Side-chain replacements in a minibinder against a bacterial phosphatase domain

How can a helical binder cover a surface where greasy side chains lie among charged and polar ones? That is the problem posed by this site on a tyrosine specific protein phosphatases domain-containing protein from Pseudomonadota. Burying nonpolar groups is generally favourable, but polar groups that lose their water need new partners.

The target sequence is: MQVPGEPLQIDTVSLPGNGMVGMCCCPGRLEFSSVGVRTRDLDRDLGVIIDWEPLTVISLIEQHEFSILGVAHLPERYEIAPFEWYHCPITDLGAPGARFESQFADIEPELLAQLSRGEKILLHCAAGLGRAGTIAARLLIGVGELPVDAIDSVRRARPGAIESKSQEDYLRSLTSGKFPS

The starting minibinder, 94 residues long, is: GEEEQREQLRRIQESLVIIERLHETFEDILANNPTESEARFIYKQAGYAKNYLEEALQALDESGDTSPAALAAQAEAEKLRARAERIMEEAASQ

Structure prediction before any mutation:
């Protein structure tokens, strides 16, 4: 019997009220390694996600990345999964642009409310580092963390997160949210 | 050993099939007015494929395997490496 591949790694940051933001690579994606080109086991990866019990999953890859990463059918799997799914694409290695901001503005208040209730939100991009880390930090800033603290927390949880200078600059430009007092 | 050599060749052969299919996808996207973002992503992925192909060619050479299957895999990997280079060049020109 073959030894199964590495299970999907979900790295998490916790928020006040026991909410969690998770970060992972794109489930089922093609991966290059020293021993070959392999696809991750999509069913197993989705099982890990479902068992983690997110209320919401957000895909940050662009449309063309689904086919290139070998997961052209991932949207269909997400549509029937036991969580809410949103596709909010961000350019690889880029900061969020105006289109992302418009899309995310529609859902961010509910995401923050979910987190305040102790719910879990999962973010993924291709590798789960740059774009996923950036939006994880944005959600921390949205609940009141300073950008420097949010970036630090995300990078401690997932080494290498927030890959580019433009992503870091984007985060440092955000205004911290405030809790009601 | 011979069993290890056969398993290495099998893994390489499987990887070559996957890379060829990826190259077809990259070429299709590049031929249809790709966005800057699409071209940049393809450049990166083709680079990963090229790096793997270089490692596979070195492994085949070091194995000393002169079986027809190993020689065919070497020839295919050379073709795919050149194809990856052309894909990267085309993506960079976008």
């Amino acid at each position: 019997m073959q030894v199964p591949g590495e299970p999907l790694q979900i790295d998490t940051v916790s928020l006040p009220g026991n909410g969690m933001v998770g970060m992972c690579c794109c489930p089922g994606r093609l991966e290059f390694s020293s021993v070959g080109v392999r696809t991750r086991d999509l069913d197993r990866d989705l099982g890990v996600i479902i068992d983690w019990e997110p209320l919401t999953v957000i895909s940050l890859i662009e449309q063309h990345e689904f086919s290139i990463l070998g997961v052209a059918h991932l949207p269909e799997r997400y549509e029937i999964a036991p969580f809410e799914w949103y596709h909010c694409p961000i350019t690889d290695l880029g900061a969020p642009g105006a289109r992302f901001e418009s899309q995310f503005a529609d859902i961010e208040p509910e995401l923050l409310a979910q987190l305040s209730r102790g719910e879990k939100i999962l973010l993924h991009c291709a590798a789960g580092l740059g774009r996923a880390g950036t939006i994880a930090a944005r959600l921390l800033i949205g609940v009141g963390e300073l950008p420097v603290d949010a970036i630090d927390s995300v990078r401690r949880a997932r080494p290498g997160a927030i890959e580019s200078k433009s992503q870091e600059d984007y985060l440092r430009s955000l205004t911290s949210g405030k809790f009601p007092s | 050993g011979e069993e290890e050599q056969r398993e290495q060749l099998r893994r390489i052969q499987e990887s070559l099939v996957i890379i060829e299919r990826l190259h077809e996808t990259f070429e299709d996207i590049l031929a249809n007015n790709p966005t800057e973002s699409e071209a940049r992503f393809i450049y990166k992925q083709a680079g990963y494929a090229k790096n793997y192909l270089e490692e596979a060619l070195q492994a085949l050479d070091e194995s000393g395997d002169t079986s027809p299957a190993a020689l065919a895999a070497q020839a295919e990997a050379e073709k795919l490496r050149a194809r990856a280079e052309r894909i990267m060049e085309e993506a960079a020109s976008q």

Binder helices 1 and 2 face the site. The target offers strand residues including L30, F32 and V37, helical residues including H64, E65, S67, I68 and L69, and the acidic loop residues E62 and D92. All structures and binding outcomes here are computed rather than measured. Each design is compared with the parent sequence, meaning the best one so far, and a replacement is carried forward only where stated.

1. Binder K44, on helix 2, forms a salt bridge with target D92. Does the K44I design still hold onto the target as well as before? Yes, it is predicted to hold about as well. The isoleucine only grazes D92, so the salt bridge seems to add little, perhaps because pairing the charges scarcely repays the cost of taking them from water.

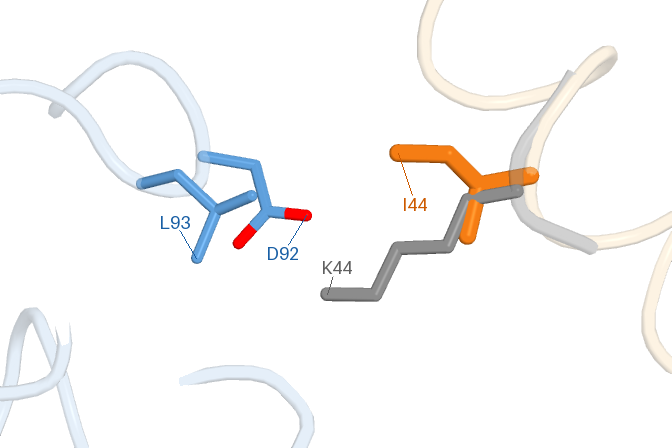
K44I beside target D92 and L93, with the old side chain in gray, the new one in orange and target residues in blue. Throughout, dashed lines are the polar contacts of just the one model drawn; some don't hold up in repeat predictions, and the text doesn't count them.

2. Binder S37, on helix 2, makes a hydrogen bond to target E62. Does S37Y weaken or strengthen the binder's grip? It greatly weakens the predicted grip. No reliable bound arrangement emerges, so new contacts cannot be assigned. Tyrosine keeps a hydroxyl but carries it at the end of a large ring, which probably cannot fit where serine does.

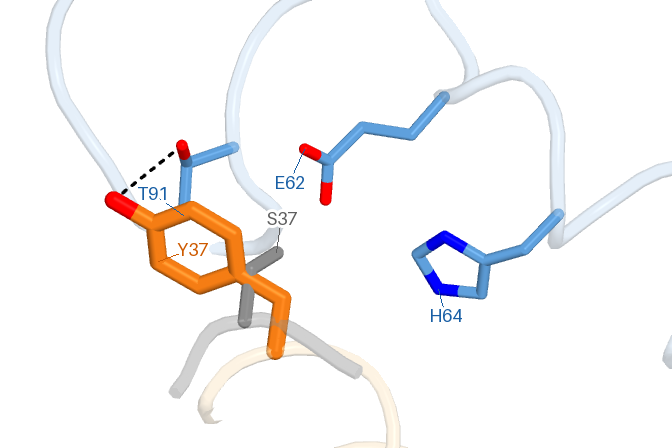
S37Y with target E62, H64 and T91.

3. Binder E38, on helix 2, rests against target H64. What does E38T do to the bound state? The modelled bound state is destabilised. Threonine still touches H64 and adds a hydrogen bond to it, while binder E14 gains one to the backbone of target M1. These contacts do not explain the loss, though a short, beta-branched residue may suit this helical position poorly.

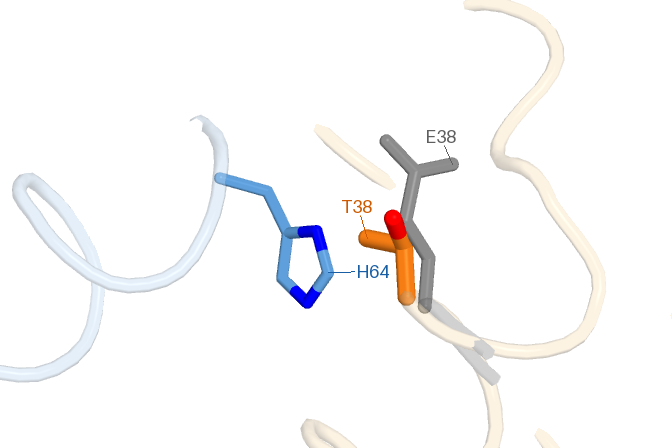
E38T next to target H64.

4. Binder R11, on helix 1, only brushes target V35. What is the likely effect of R11K? No real change in binding is predicted. Lysine keeps the positive charge and makes no lasting contact with the target, which suggests that the arginine's light touch matters little.

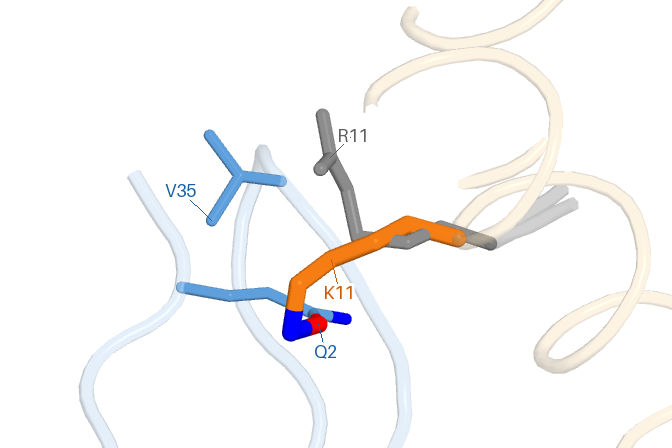
R11K with target Q2 and V35.

5. Binder F41, on helix 2, nestles among target H64, E65, I68, L69 and D92. How does F41W affect the thermodynamic favourability of binding? The computed favourability drops sharply. The binder can no longer be placed on the target with confidence. A plausible reason is that the space around the phenyl ring is too tight for the larger indole.

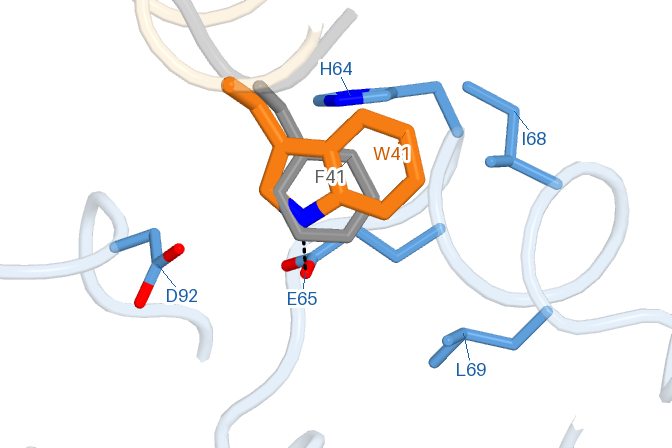
F41W among target H64, E65, I68, L69 and D92.

6. Binder I42, on helix 2, makes glancing contact with target I68. Following I42W, how does the design compare with the parent sequence? It is predicted to bind far worse, and its position on the target is uncertain. Light contact need not mean spare room: tryptophan may collide with I68 or disturb the packing of the binder's own helices.

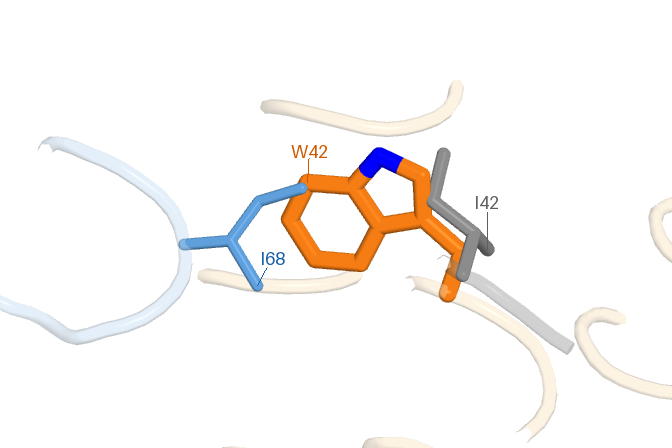
I42W laid onto the parent's pose, beside target I68.

7. Binder I29, on helix 1, leans on target I68. Does the I29F design hold onto the target as well as before? Yes, and it is predicted to hold even better. Phenylalanine keeps the contact with I68 and also reaches target H64, so its longer, flatter side chain probably covers more of this helical patch. I29F joins the parent sequence.

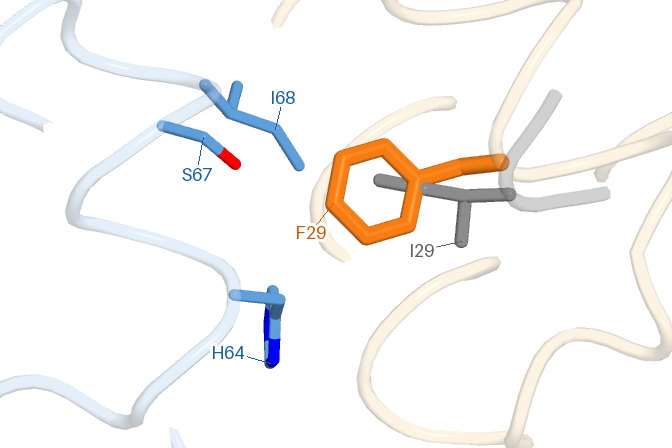
I29F with target H64, S67 and I68.

8. With F29 now in the binder, its F41 still sits against target H64, E65, I68, L69 and D92. Does F41W weaken or strengthen the grip in this setting? The predicted grip is again much weaker, with no dependable model of the complex. Seeing this in both backgrounds supports the inference that tryptophan is too bulky here.

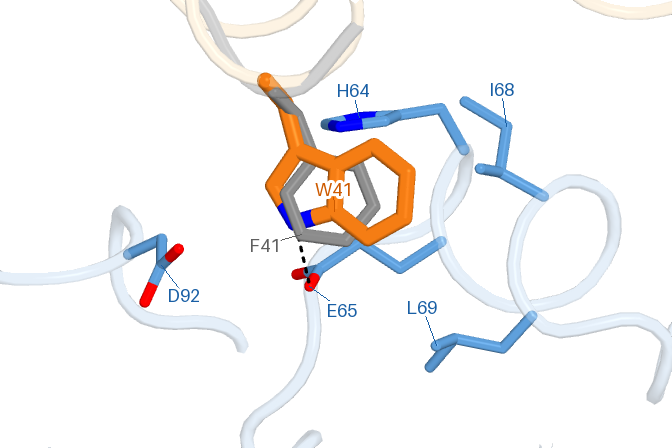
F41W in the F29 background, with target H64, E65, I68, L69 and D92.

9. Binder Q45, on helix 2, only skims target F32, I68 and L69 in the current parent. What is the impact of Q45I on the bound state? The modelled bound state is stabilised. Isoleucine settles against F32, and a hydrocarbon side chain probably suits these nonpolar neighbours better than an amide that needs hydrogen bonds. Q45I is carried forward alongside I29F.

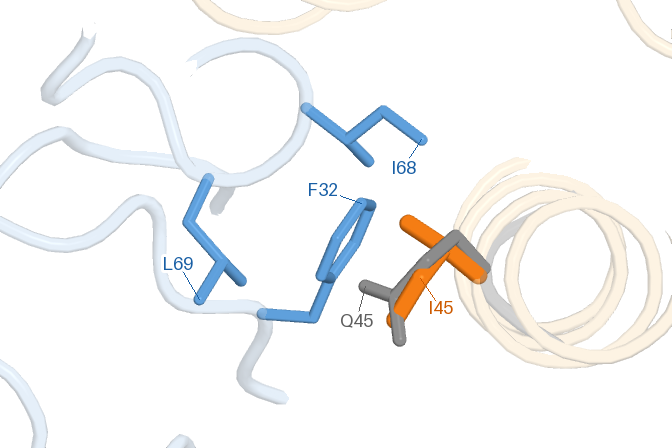
Q45I with target F32, I68 and L69.

10. Binder A49, on helix 2, touches target F32. What is A49F likely to do? A loss in binding is predicted. The ring contacts target L30 as well as F32, and binder T25 and F29 both pick up target S67. The added contacts do not account for the loss; possibly the ring crowds a space suited to a methyl group and shifts how the binder sits.

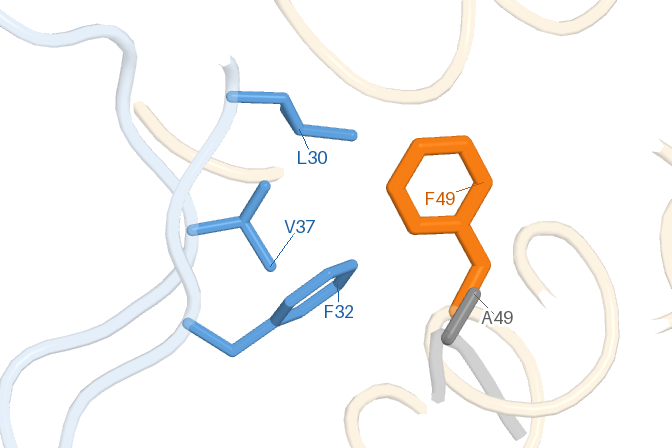
A49F with target L30, F32 and V37.

11. Binder I19, on helix 1, lies against target V37. How does the favourability of binding respond to I19F? It is computed to go down. Phenylalanine touches both V37 and target F32, but binder A49 loses its packing with F32, and binder S15 and Y52 lose theirs with V37. Y52 gains target S34 and V35 instead. The ring appears to win its extra contact by displacing its neighbours.

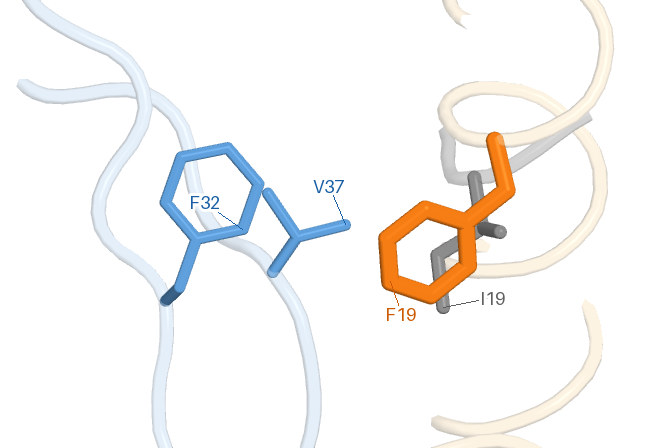
I19F beside target F32 and V37.

12. Binder F26, on helix 1, presses against target I68. After F26M, how does binding compare with that of the parent sequence? The design is predicted to bind better. Methionine itself hardly reaches I68, but binder I45 now meets that residue, and binder T25 and F29 meet target S67. A slimmer, more flexible side chain may let its neighbours settle closer. F26M is kept, together with I29F and Q45I.

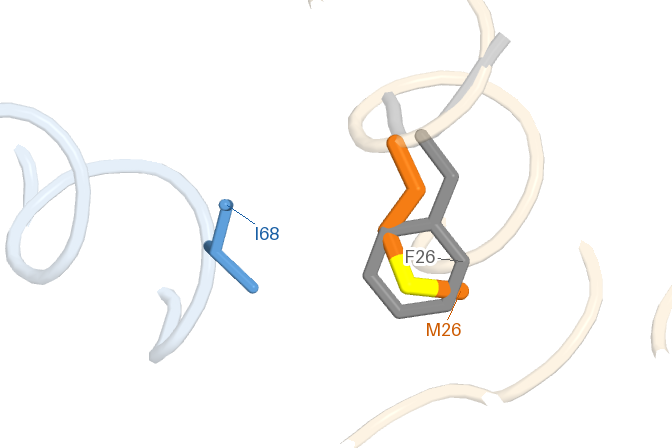
F26M next to target I68.

13. Binder F41 remains surrounded by target H64, E65, I68, L69 and D92. Does the F41V design hold on as well as its parent? No, it is expected to hold less well. Valine retains H64, E65 and I68 but falls short of L69 and D92. Taken with the tryptophan designs, this suggests a space that valine underfills and tryptophan overfills.

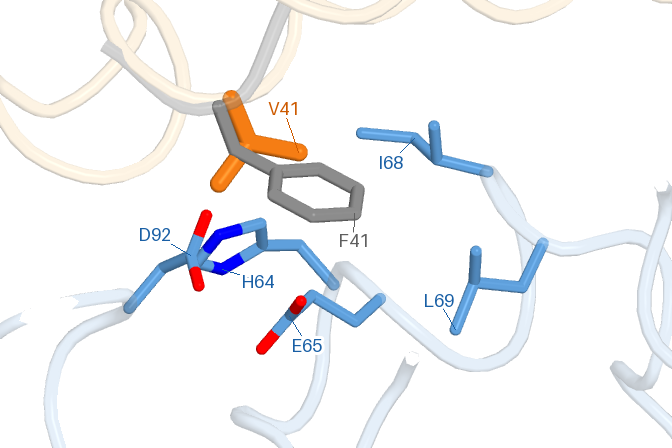
F41V among target H64, E65, I68, L69 and D92.

14. Binder R10, on helix 1, has no persistent contact with the target. Does R10E weaken or strengthen the grip? Neither: the predicted grip is essentially unchanged. Glutamate also stays clear of the target, although binder Y52 gains contact with target S34. The position is probably too far from the interface for a charge reversal to matter.

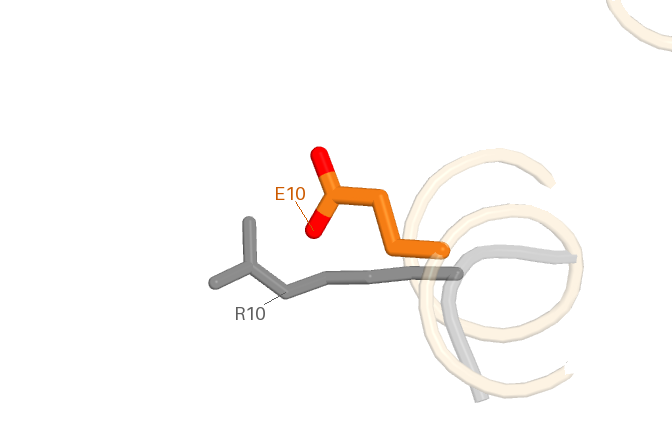
R10E, with no target residue near enough to be drawn.

15. Binder E38 still lies alongside target H64. How does E38L affect the bound state? The computed bound state is destabilised. Leucine also touches H64, while elsewhere binder I18 loses contact with target R38. Leucine is comfortable in helices, so helix preference cannot explain both this result and E38T. What both side chains lack is a polar group at glutamate's reach, which may be what matters.

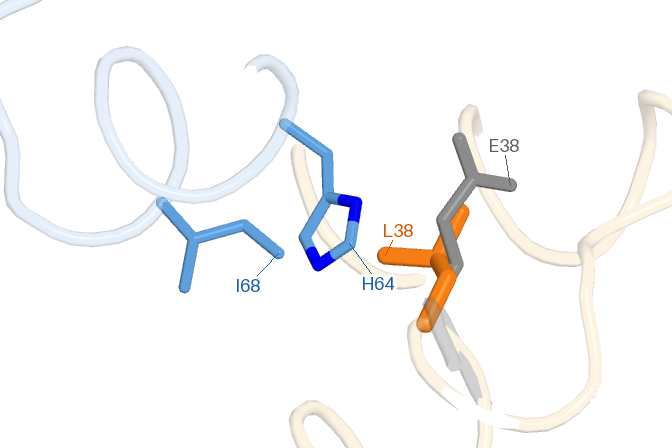
E38L with target H64 and I68.

16. Binder R21, on helix 1, does not consistently touch the target. What effect is R21Q likely to have? Binding is predicted to stay about the same. Glutamine finds no regular partner on the target either, so the positive charge here seems dispensable.

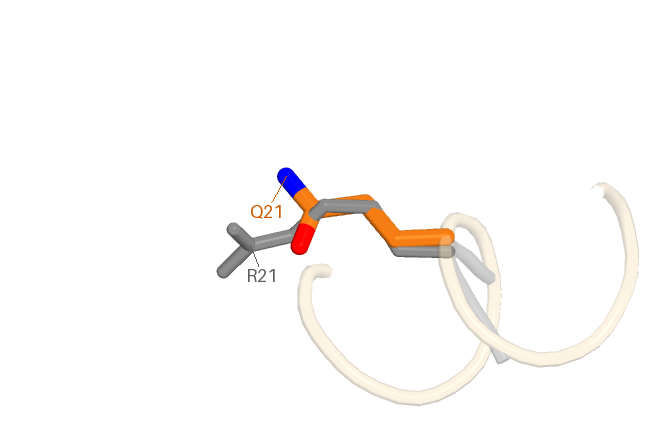
R21Q, with no target residue close enough to show.

17. Binder R11 lies just within reach of target V35. What happens to the favourability of binding with R11D? By computation it is essentially unaffected. Aspartate touches V35 only lightly, as arginine does. With lysine also tolerated, this looks like a rim position that is insensitive to charge and length.

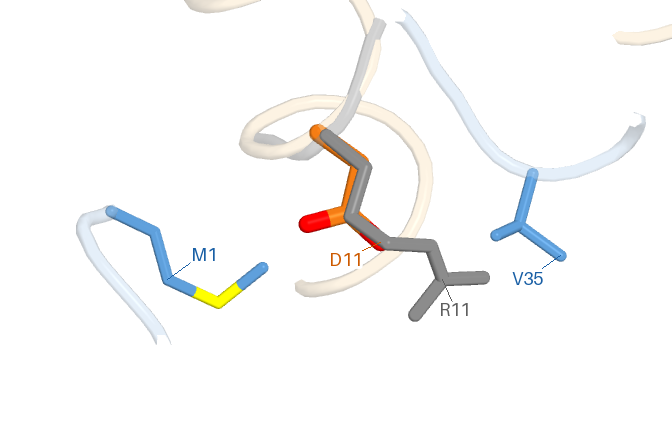
R11D with target M1 and V35.

18. Binder E38 contacts target H64 in the parent sequence. Following E38Q, how does the design compare? It is predicted to bind comparably. Glutamine keeps the contact with H64 and has nearly the shape of glutamate without its charge. Set beside threonine and leucine, this suggests that the position prefers a long side chain with a polar tip, charged or not.

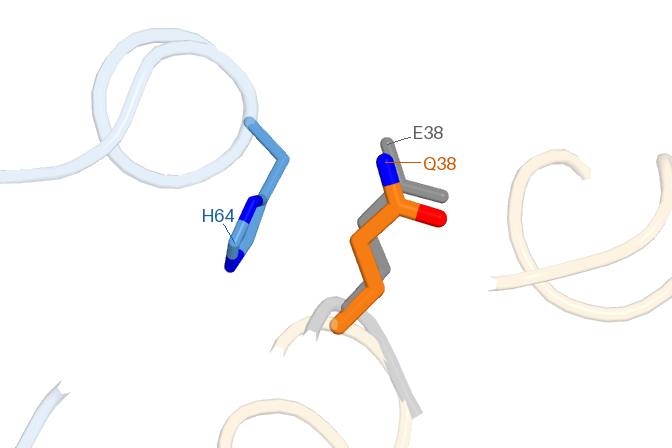
E38Q next to target H64.

The best design overall is F26M+I29F+Q45I. It is predicted to bind far better than the starting minibinder, and its interface is modelled with confidence.

Its sequence is: GEEEQREQLRRIQESLVIIERLHETMEDFLANNPTESEARFIYKIAGYAKNYLEEALQALDESGDTSPAALAAQAEAEKLRARAERIMEEAASQ

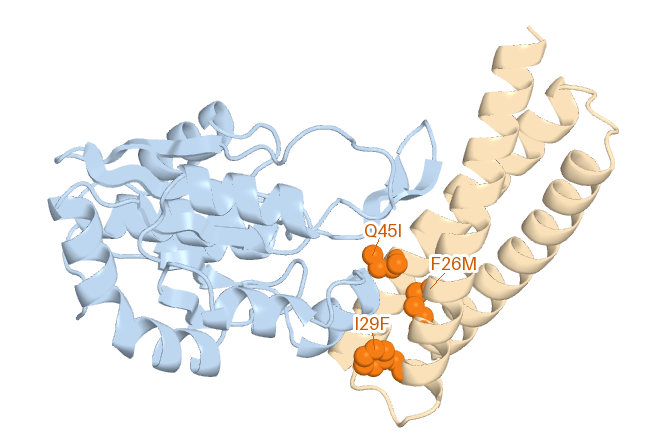
The whole final complex, with the target in pale blue, the binder in pale orange and the side chains that differ from the start as orange spheres.

The predictions favour a binder that lays well-fitted nonpolar side chains across target F32, H64 and I68. Binder position 41 does best with phenylalanine, rather than the smaller valine or larger tryptophan. Position 29 benefits from an aromatic ring spanning target H64 and I68, position 45 from isoleucine between target F32 and I68, and position 26 from methionine in place of a rigid ring. Along the target's strands, binder I18, I19, L22, Y48, A49 and Y52 complete the modelled packing, and binder S15 forms a hydrogen bond with the backbone of target V37. Of these, only I19 and A49 are tested here, and both fare better than phenylalanine.

At the polar edge, the predictions favour keeping the small serine at binder position 37, facing target E62, and glutamate or glutamine at 38, beside target H64. The salt bridge from binder K44 appears optional, and binder positions 10, 11 and 21 tolerate the replacements tried. The main thing to avoid is added bulk where the fit already seems close: tyrosine at binder position 37 and tryptophan at 41 or 42 bring the largest predicted losses.